The target is GH23828, from Drosophila.

Target sequence: MATSHLPIQKSKYYEHDGEPGCQGLDEVNRMFRNFWDPTAYWVCDKQGTKARLNRCRQSQLYSEELGRCVHYAEWSWTEPKEPPSRPK

Starting nanobody binder, numbered sequentially along the chain: QVQLVESGGGLVQPGGSLRLSCAASRSISSFGYMGWYRQAPGKERESVASHVIGGGIHYADSVKGRFTISRDNAKNTVYLQMNSLKPEDTAVYYCTTFDLETLQLSWGQGTQVTVSS

All structures and binding effects here are predictions from computer-built interfaces, not measurements.

Does the binder replacement L105V improve, impair or maintain binding? It likely impairs it. L105, in CDR3, rests against target W75, and with valine the complex cannot be modelled reliably. The shorter side chain may not reach the tryptophan, and the starting design remains the running best.

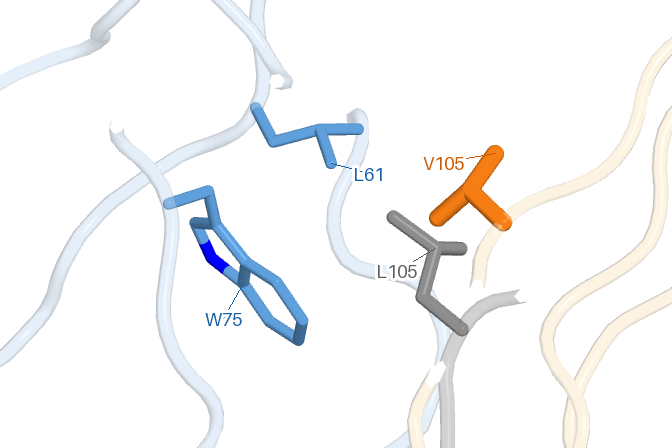
L105V near target L61 and W75, with the old side chain gray, the new one orange and target residues blue. These views use one predicted model apiece and draw its polar contacts as dashes; the discussion ignores those that don't recur across predictions.

How should a variant with L100T and L105G rank against the running best? Below it, by prediction. These CDR3 leucines cover target aromatics, L100 meeting Y14 and W36, and L105 meeting W75. Both replacements remove hydrophobic surface, which could explain the uncertain pose, though their effects cannot be separated.

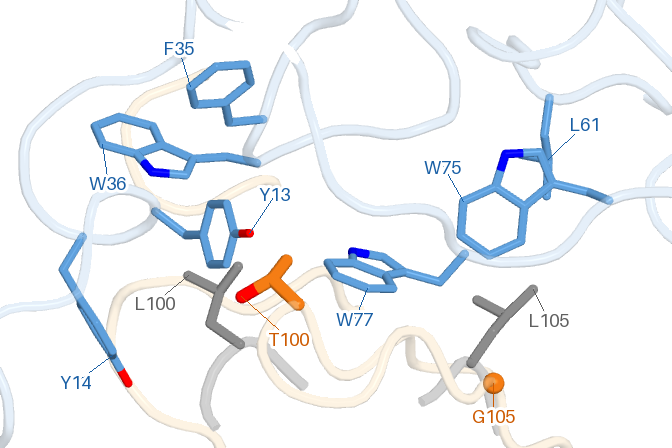
L100T and L105G, laid onto the earlier pose, near target Y14, W36 and W75.

Would I53M hurt how this binder sticks to the target? No, it likely has no real effect. In CDR2, I53 lies against target W36. Methionine keeps that contact and reaches target Y14, while binder E101 picks up target I8. One hydrophobic side chain seems to serve as well as the other, and I53 stays.

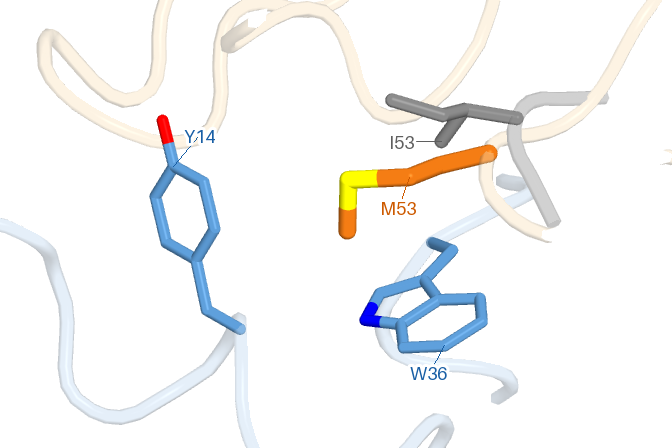
I53M beside target Y14 and W36.

Which way does binding move with Y33S, S50E, E101D and L105H? Downward, in the prediction. Serine removes the CDR1 ring that covers target D37, P38 and T39, and aspartate shortens a CDR3 side chain that hydrogen-bonds to target Y14. Position 50 gains a charge near target R55, and 105 turns polar beside target W75. No dependable pose emerges to apportion blame.

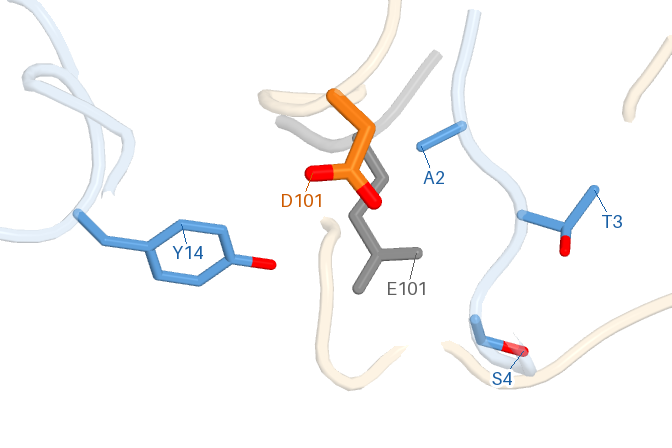
E101D, laid onto the earlier pose, near target S4 and Y14.

Is Y33I likely to improve, impair or maintain binding? To impair it. The tyrosine lies across the target loop at D37, P38 and T39, whereas the isoleucine variant has no clear placement. Hydrophobicity alone seems insufficient here, perhaps because a branched side chain cannot copy a broad, flat ring.

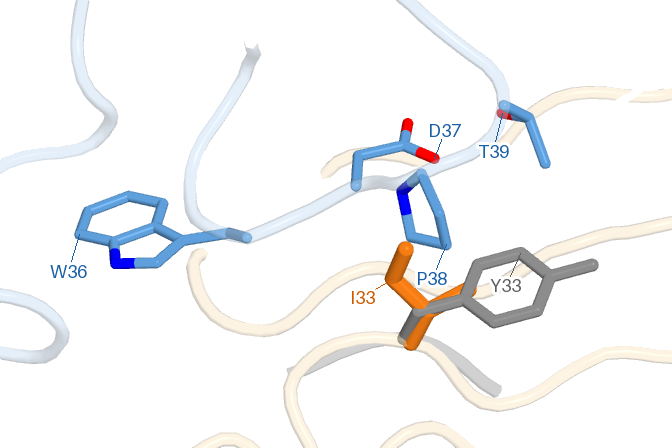
Y33I, laid onto the earlier pose, beside target D37, P38 and T39.

Where should L103F rank against the running best? Above it in predicted binding, so it becomes the running best. This CDR3 position touches target Y13 and W77 both before and after, and framework S47 adds a backbone hydrogen bond to target Q58. A phenyl ring plausibly fits against the two aromatics more fully than leucine does.

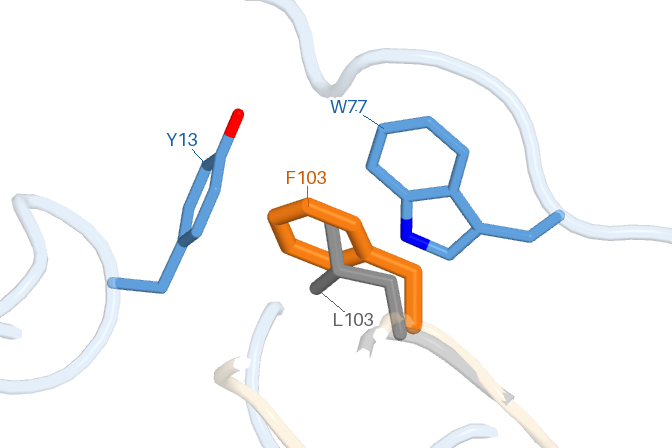
L103F with target Y13 and W77.

Would I53D hurt binding? Yes, it is predicted to hurt badly. In the running best, I53 contacts target Y14 and W36, but with aspartate no convincing complex forms. Since methionine is tolerated, the likely problem is a short, charged group giving up water to sit against aromatic rings.

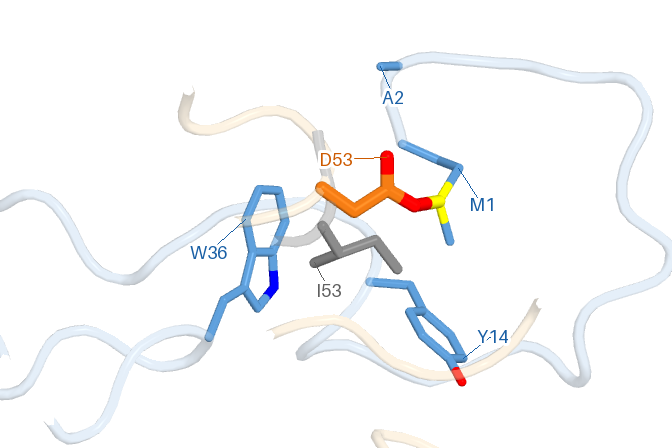
I53D near target Y14 and W36.

In which direction does S29W shift binding? Predicted binding goes down. S29, in CDR1, only grazes target Y14, and the tryptophan variant cannot be placed with confidence. The large ring may crowd the edge of the interface or disturb the loop, but the contacts do not settle this.

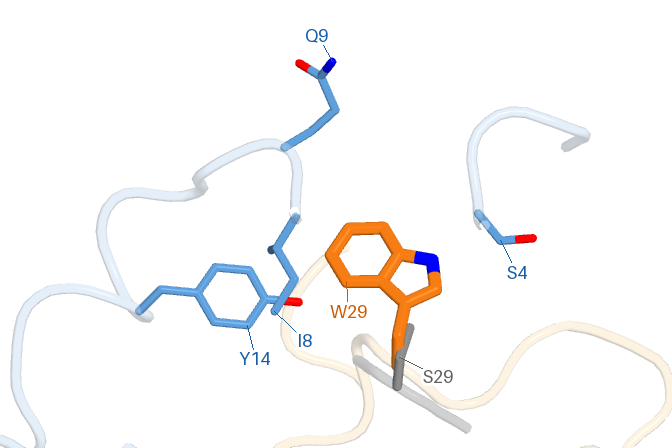
S29W near target I8, Q9 and Y14.

Do G32Y, Y33T, I53Y and L100Q together improve, impair or maintain binding? They likely impair it severely. Binder G32, I53 and L100 all border target W36, so this step adds bulk and polarity around one ring while also removing the Y33 ring from the neighbouring target loop. The pose is unresolved, and any of these could contribute.

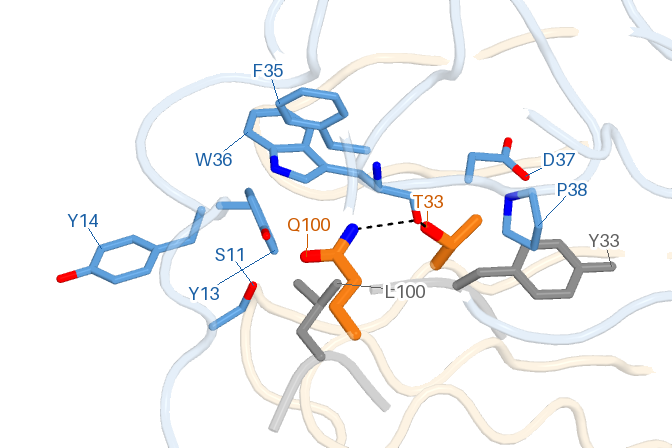
L100Q and Y33T near target Y14, W36, D37 and P38.

How should Y33L, S50K, I53L and E101L jointly rank against the running best? Far below it in the prediction, with no trustworthy pose. Position 33 loses its ring, 53 changes branching beside target W36, and 101 can no longer hydrogen-bond to target Y14 through its side chain. Lysine at 50 lands near target D37 and R55, so it could meet repulsion as well as attraction.

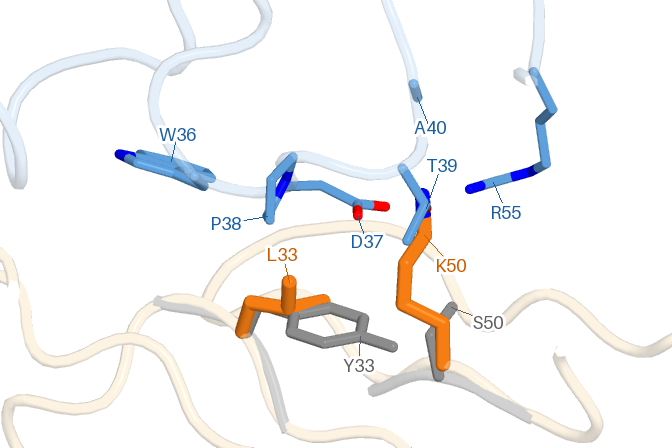
Y33L and S50K, laid onto the earlier pose, near target D37, P38 and R55.

Would F103Y hurt the binder's hold on the target? Yes, it is expected to. Tyrosine keeps the contacts with target Y13 and W77 and even adds a hydrogen bond to target S11, so the contacts alone do not explain the decline. Partly burying the hydroxyl may cost more than its bond repays.

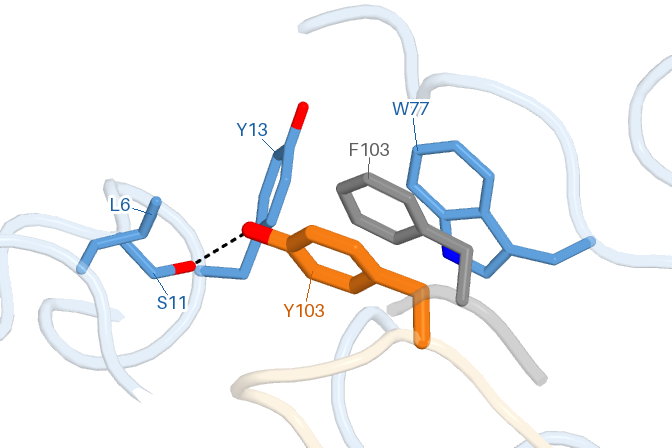
F103Y with target S11, Y13 and W77.

Which way do F98L and F103W take binding? Sharply downward, by prediction. In CDR3, F98 nestles against target P38, W75 and W77, with F103 also on W77. Shrinking one side chain and enlarging the other may spoil a shared fit, though the model offers no firm pose to confirm it.

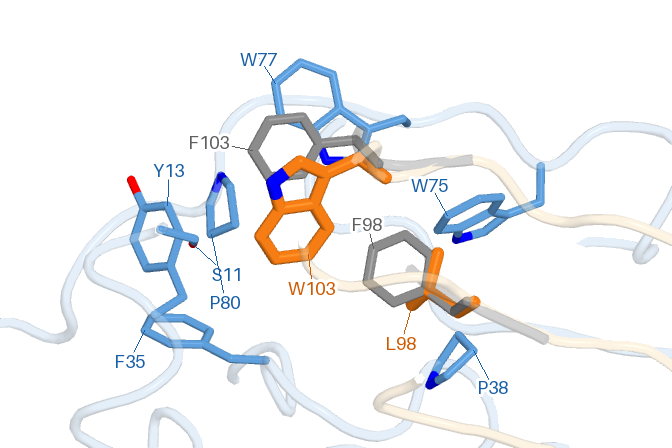
F103W and F98L near target Y13, P38, W75 and W77.

Will S30I, V52Y, H58D and F98M improve, impair or maintain binding? They likely impair it greatly, leaving the pose in doubt. S30 against target Y14 and V52 against target W36 and D37 both grow, and position 98 loses its ring. Aspartate might seem a good partner for target R55, which binder H58 hydrogen-bonds to, but any benefit is hidden in this combination.

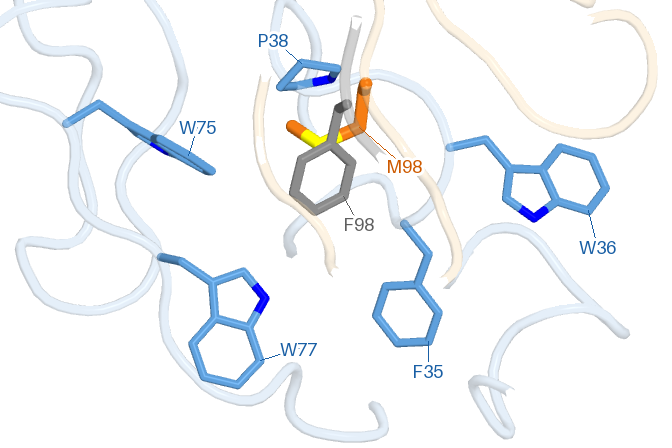
F98M near target P38, W75 and W77.

Where should a variant with G32R, Y33F, L100Q and L105S rank? Well below the running best in predicted binding. Polar side chains replace the leucines on target Y14, W36 and W75, a long arginine arrives beside target W36, and position 33 loses its hydroxyl. Lost hydrophobic cover is a reasonable suspect, but no reliable structure supports a single cause.

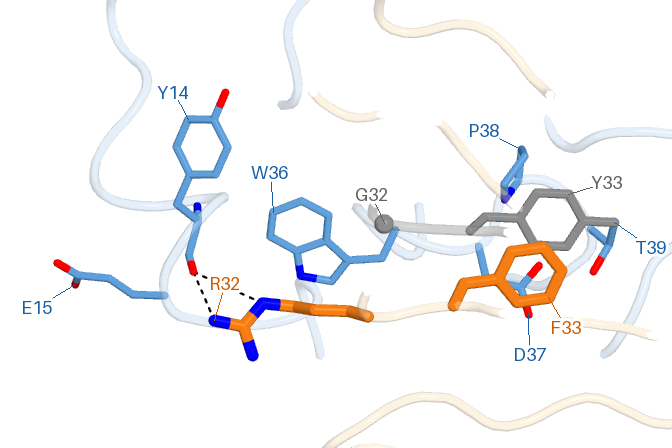
Y33F and G32R near target W36, D37, P38 and T39.

Would S30F hurt binding? Yes, the prediction says it would. In CDR1, the small serine touches target Y14, while phenylalanine finds no lasting partner. Binder E101 gains a contact with target I8, evidently without making up the difference. Placing one aromatic near another does not ensure that they meet.

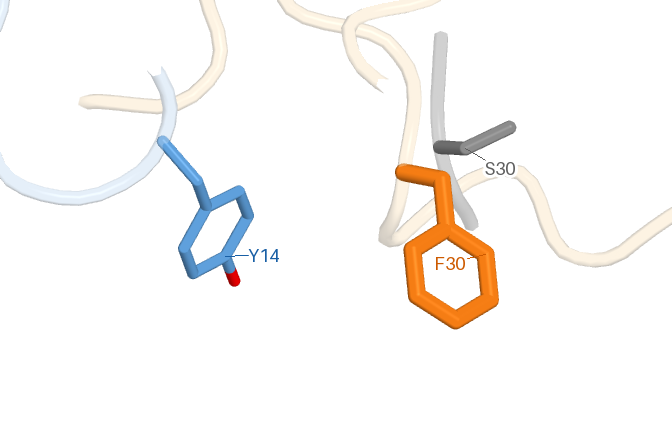
S30F near target Y14.

In which direction do G54R and L105F move binding? Strongly upward in the prediction, and this variant becomes the running best. In CDR2, G54 only brushes target W36, whereas arginine lies against it and hydrogen-bonds to the backbone of target Y14. Position 105 trades target W75 for P38, T39 and L61.

Nearby contacts rearrange too. Binder F98 gains target W36 and S50 bonds to target R55, while Y33 leaves target P38 and framework hydrogen bonds to target S59 and H71 disappear. Both new side chains plausibly fill unused space, but neither can be credited alone.

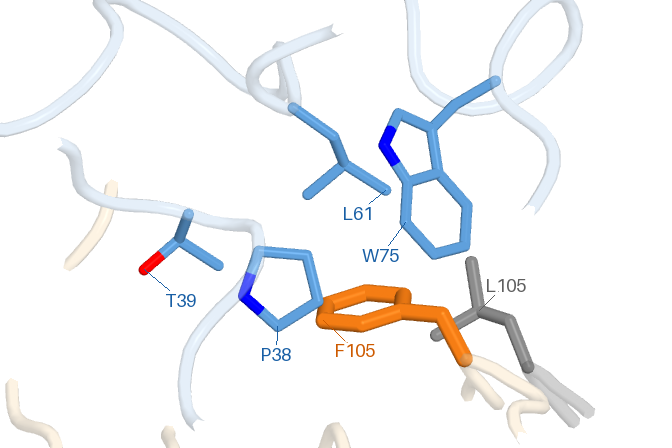
L105F with target P38, T39, L61 and W75.

Do G32A, Y33F, L100F and F103W improve, impair or maintain binding? They likely impair it heavily. Alanine settles against target W36, and the three new aromatics keep their predecessors' partners. However, binder I53 loses target W36 and S50 loses its bond to target R55, while framework contacts shift around target Q58 and Y72. The extra bulk may disturb a snug fit, though the contacts hardly explain so large a drop.

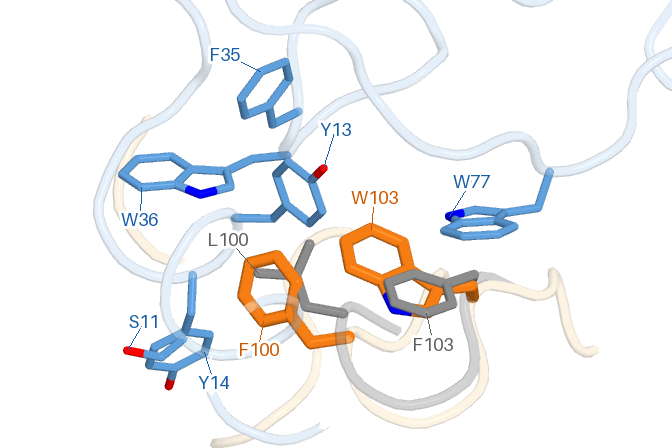
F103W and L100F near target Y13, Y14, W36 and W77.

How should I28V, S30T, G55R and I57T together rank against the running best? Above it by prediction, and all are carried forward. Binder G55, in CDR2, scarcely reaches target W36, but arginine forms salt bridges with target D17 and E19 and lies against W36 and W42. Positions 28 and 57 make no stable contact before or after, and 30 loses a backbone hydrogen bond to target Y14.

Binder H58 takes over from S50 in bonding to target R55, and F98 leaves target W75. The new arginine, suited to both acids and rings, is the likeliest source of the gain, although it is not tested alone.

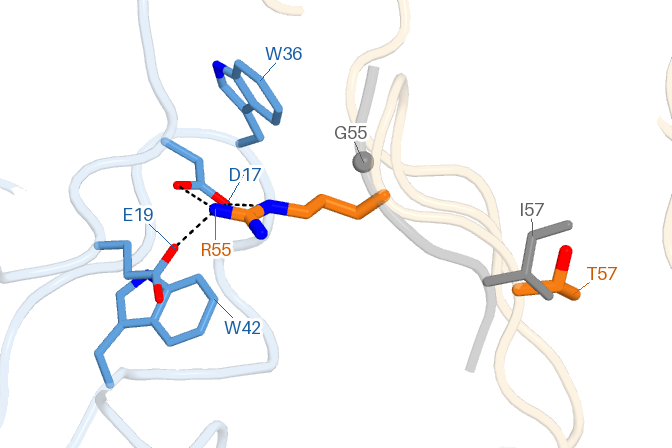
G55R and I57T with target D17, E19, W36 and W42.

Would Y33H and F98Y hurt binding? Yes, they are predicted to hurt a great deal. Histidine still meets target D37 and T39. Tyrosine keeps target W36 and P38 but hydrogen-bonds to W77 where phenylalanine lay against it, and the binder shifts position. Added polarity may unsettle this hydrophobic patch, though either replacement could be responsible.

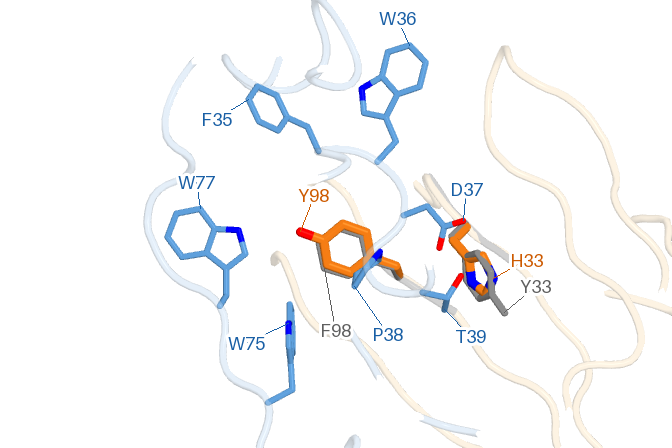
F98Y and Y33H near target W36, D37, P38, T39 and W77.

The best design overall carries I28V, S30T, G54R, G55R, I57T, L103F and L105F. Its modelled interface is confident, and its predicted binding is far better than the starting design's.

Final sequence: QVQLVESGGGLVQPGGSLRLSCAASRSVSTFGYMGWYRQAPGKERESVASHVIRRGTHYADSVKGRFTISRDNAKNTVYLQMNSLKPEDTAVYYCTTFDLETFQFSWGQGTQVTVSS

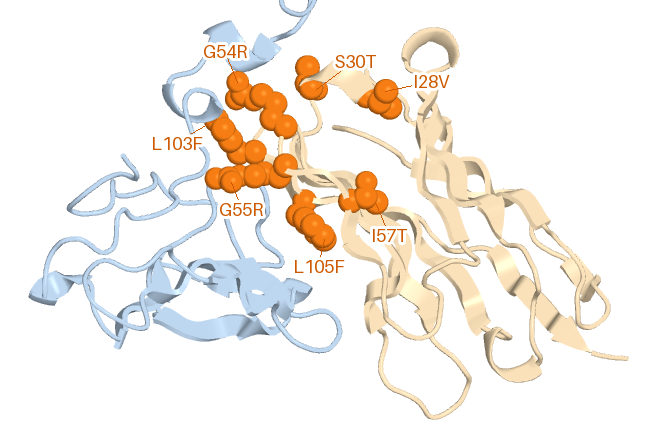
The final complex, with the target pale blue, the binder pale orange and the side chains that differ from the start as orange spheres.

The predictions favor a binder that covers this target's aromatics with well-fitted hydrophobic side chains. In CDR3, that means F98 on target W36, P38 and W77, L100 on Y14 and W36, F103 on Y13 and W77, and F105 on P38, T39, L61 and W75. The evidence is most direct at 103, where phenylalanine outranks both leucine and tyrosine. In CDR1, they favor keeping Y33 against target D37 and T39.

In CDR2, they favor V52 and isoleucine or methionine at 53 against target W36, with H58 bonding to target R55. Arginines at binder 54 and 55, each introduced alongside other replacements, flank target W36 and reach the Y14 backbone and the acidic D17 and E19. Framework Y37, E44, R45 and W107 add support around target Q58, S59 and Y72.

The predictions weigh against aspartate at binder position 53, a smaller side chain at 105, losing the ring at 33, and large aromatics at 29 or 30. They also give no encouragement to extra polar groups on the CDR3 hydrophobic face, even where these form a hydrogen bond.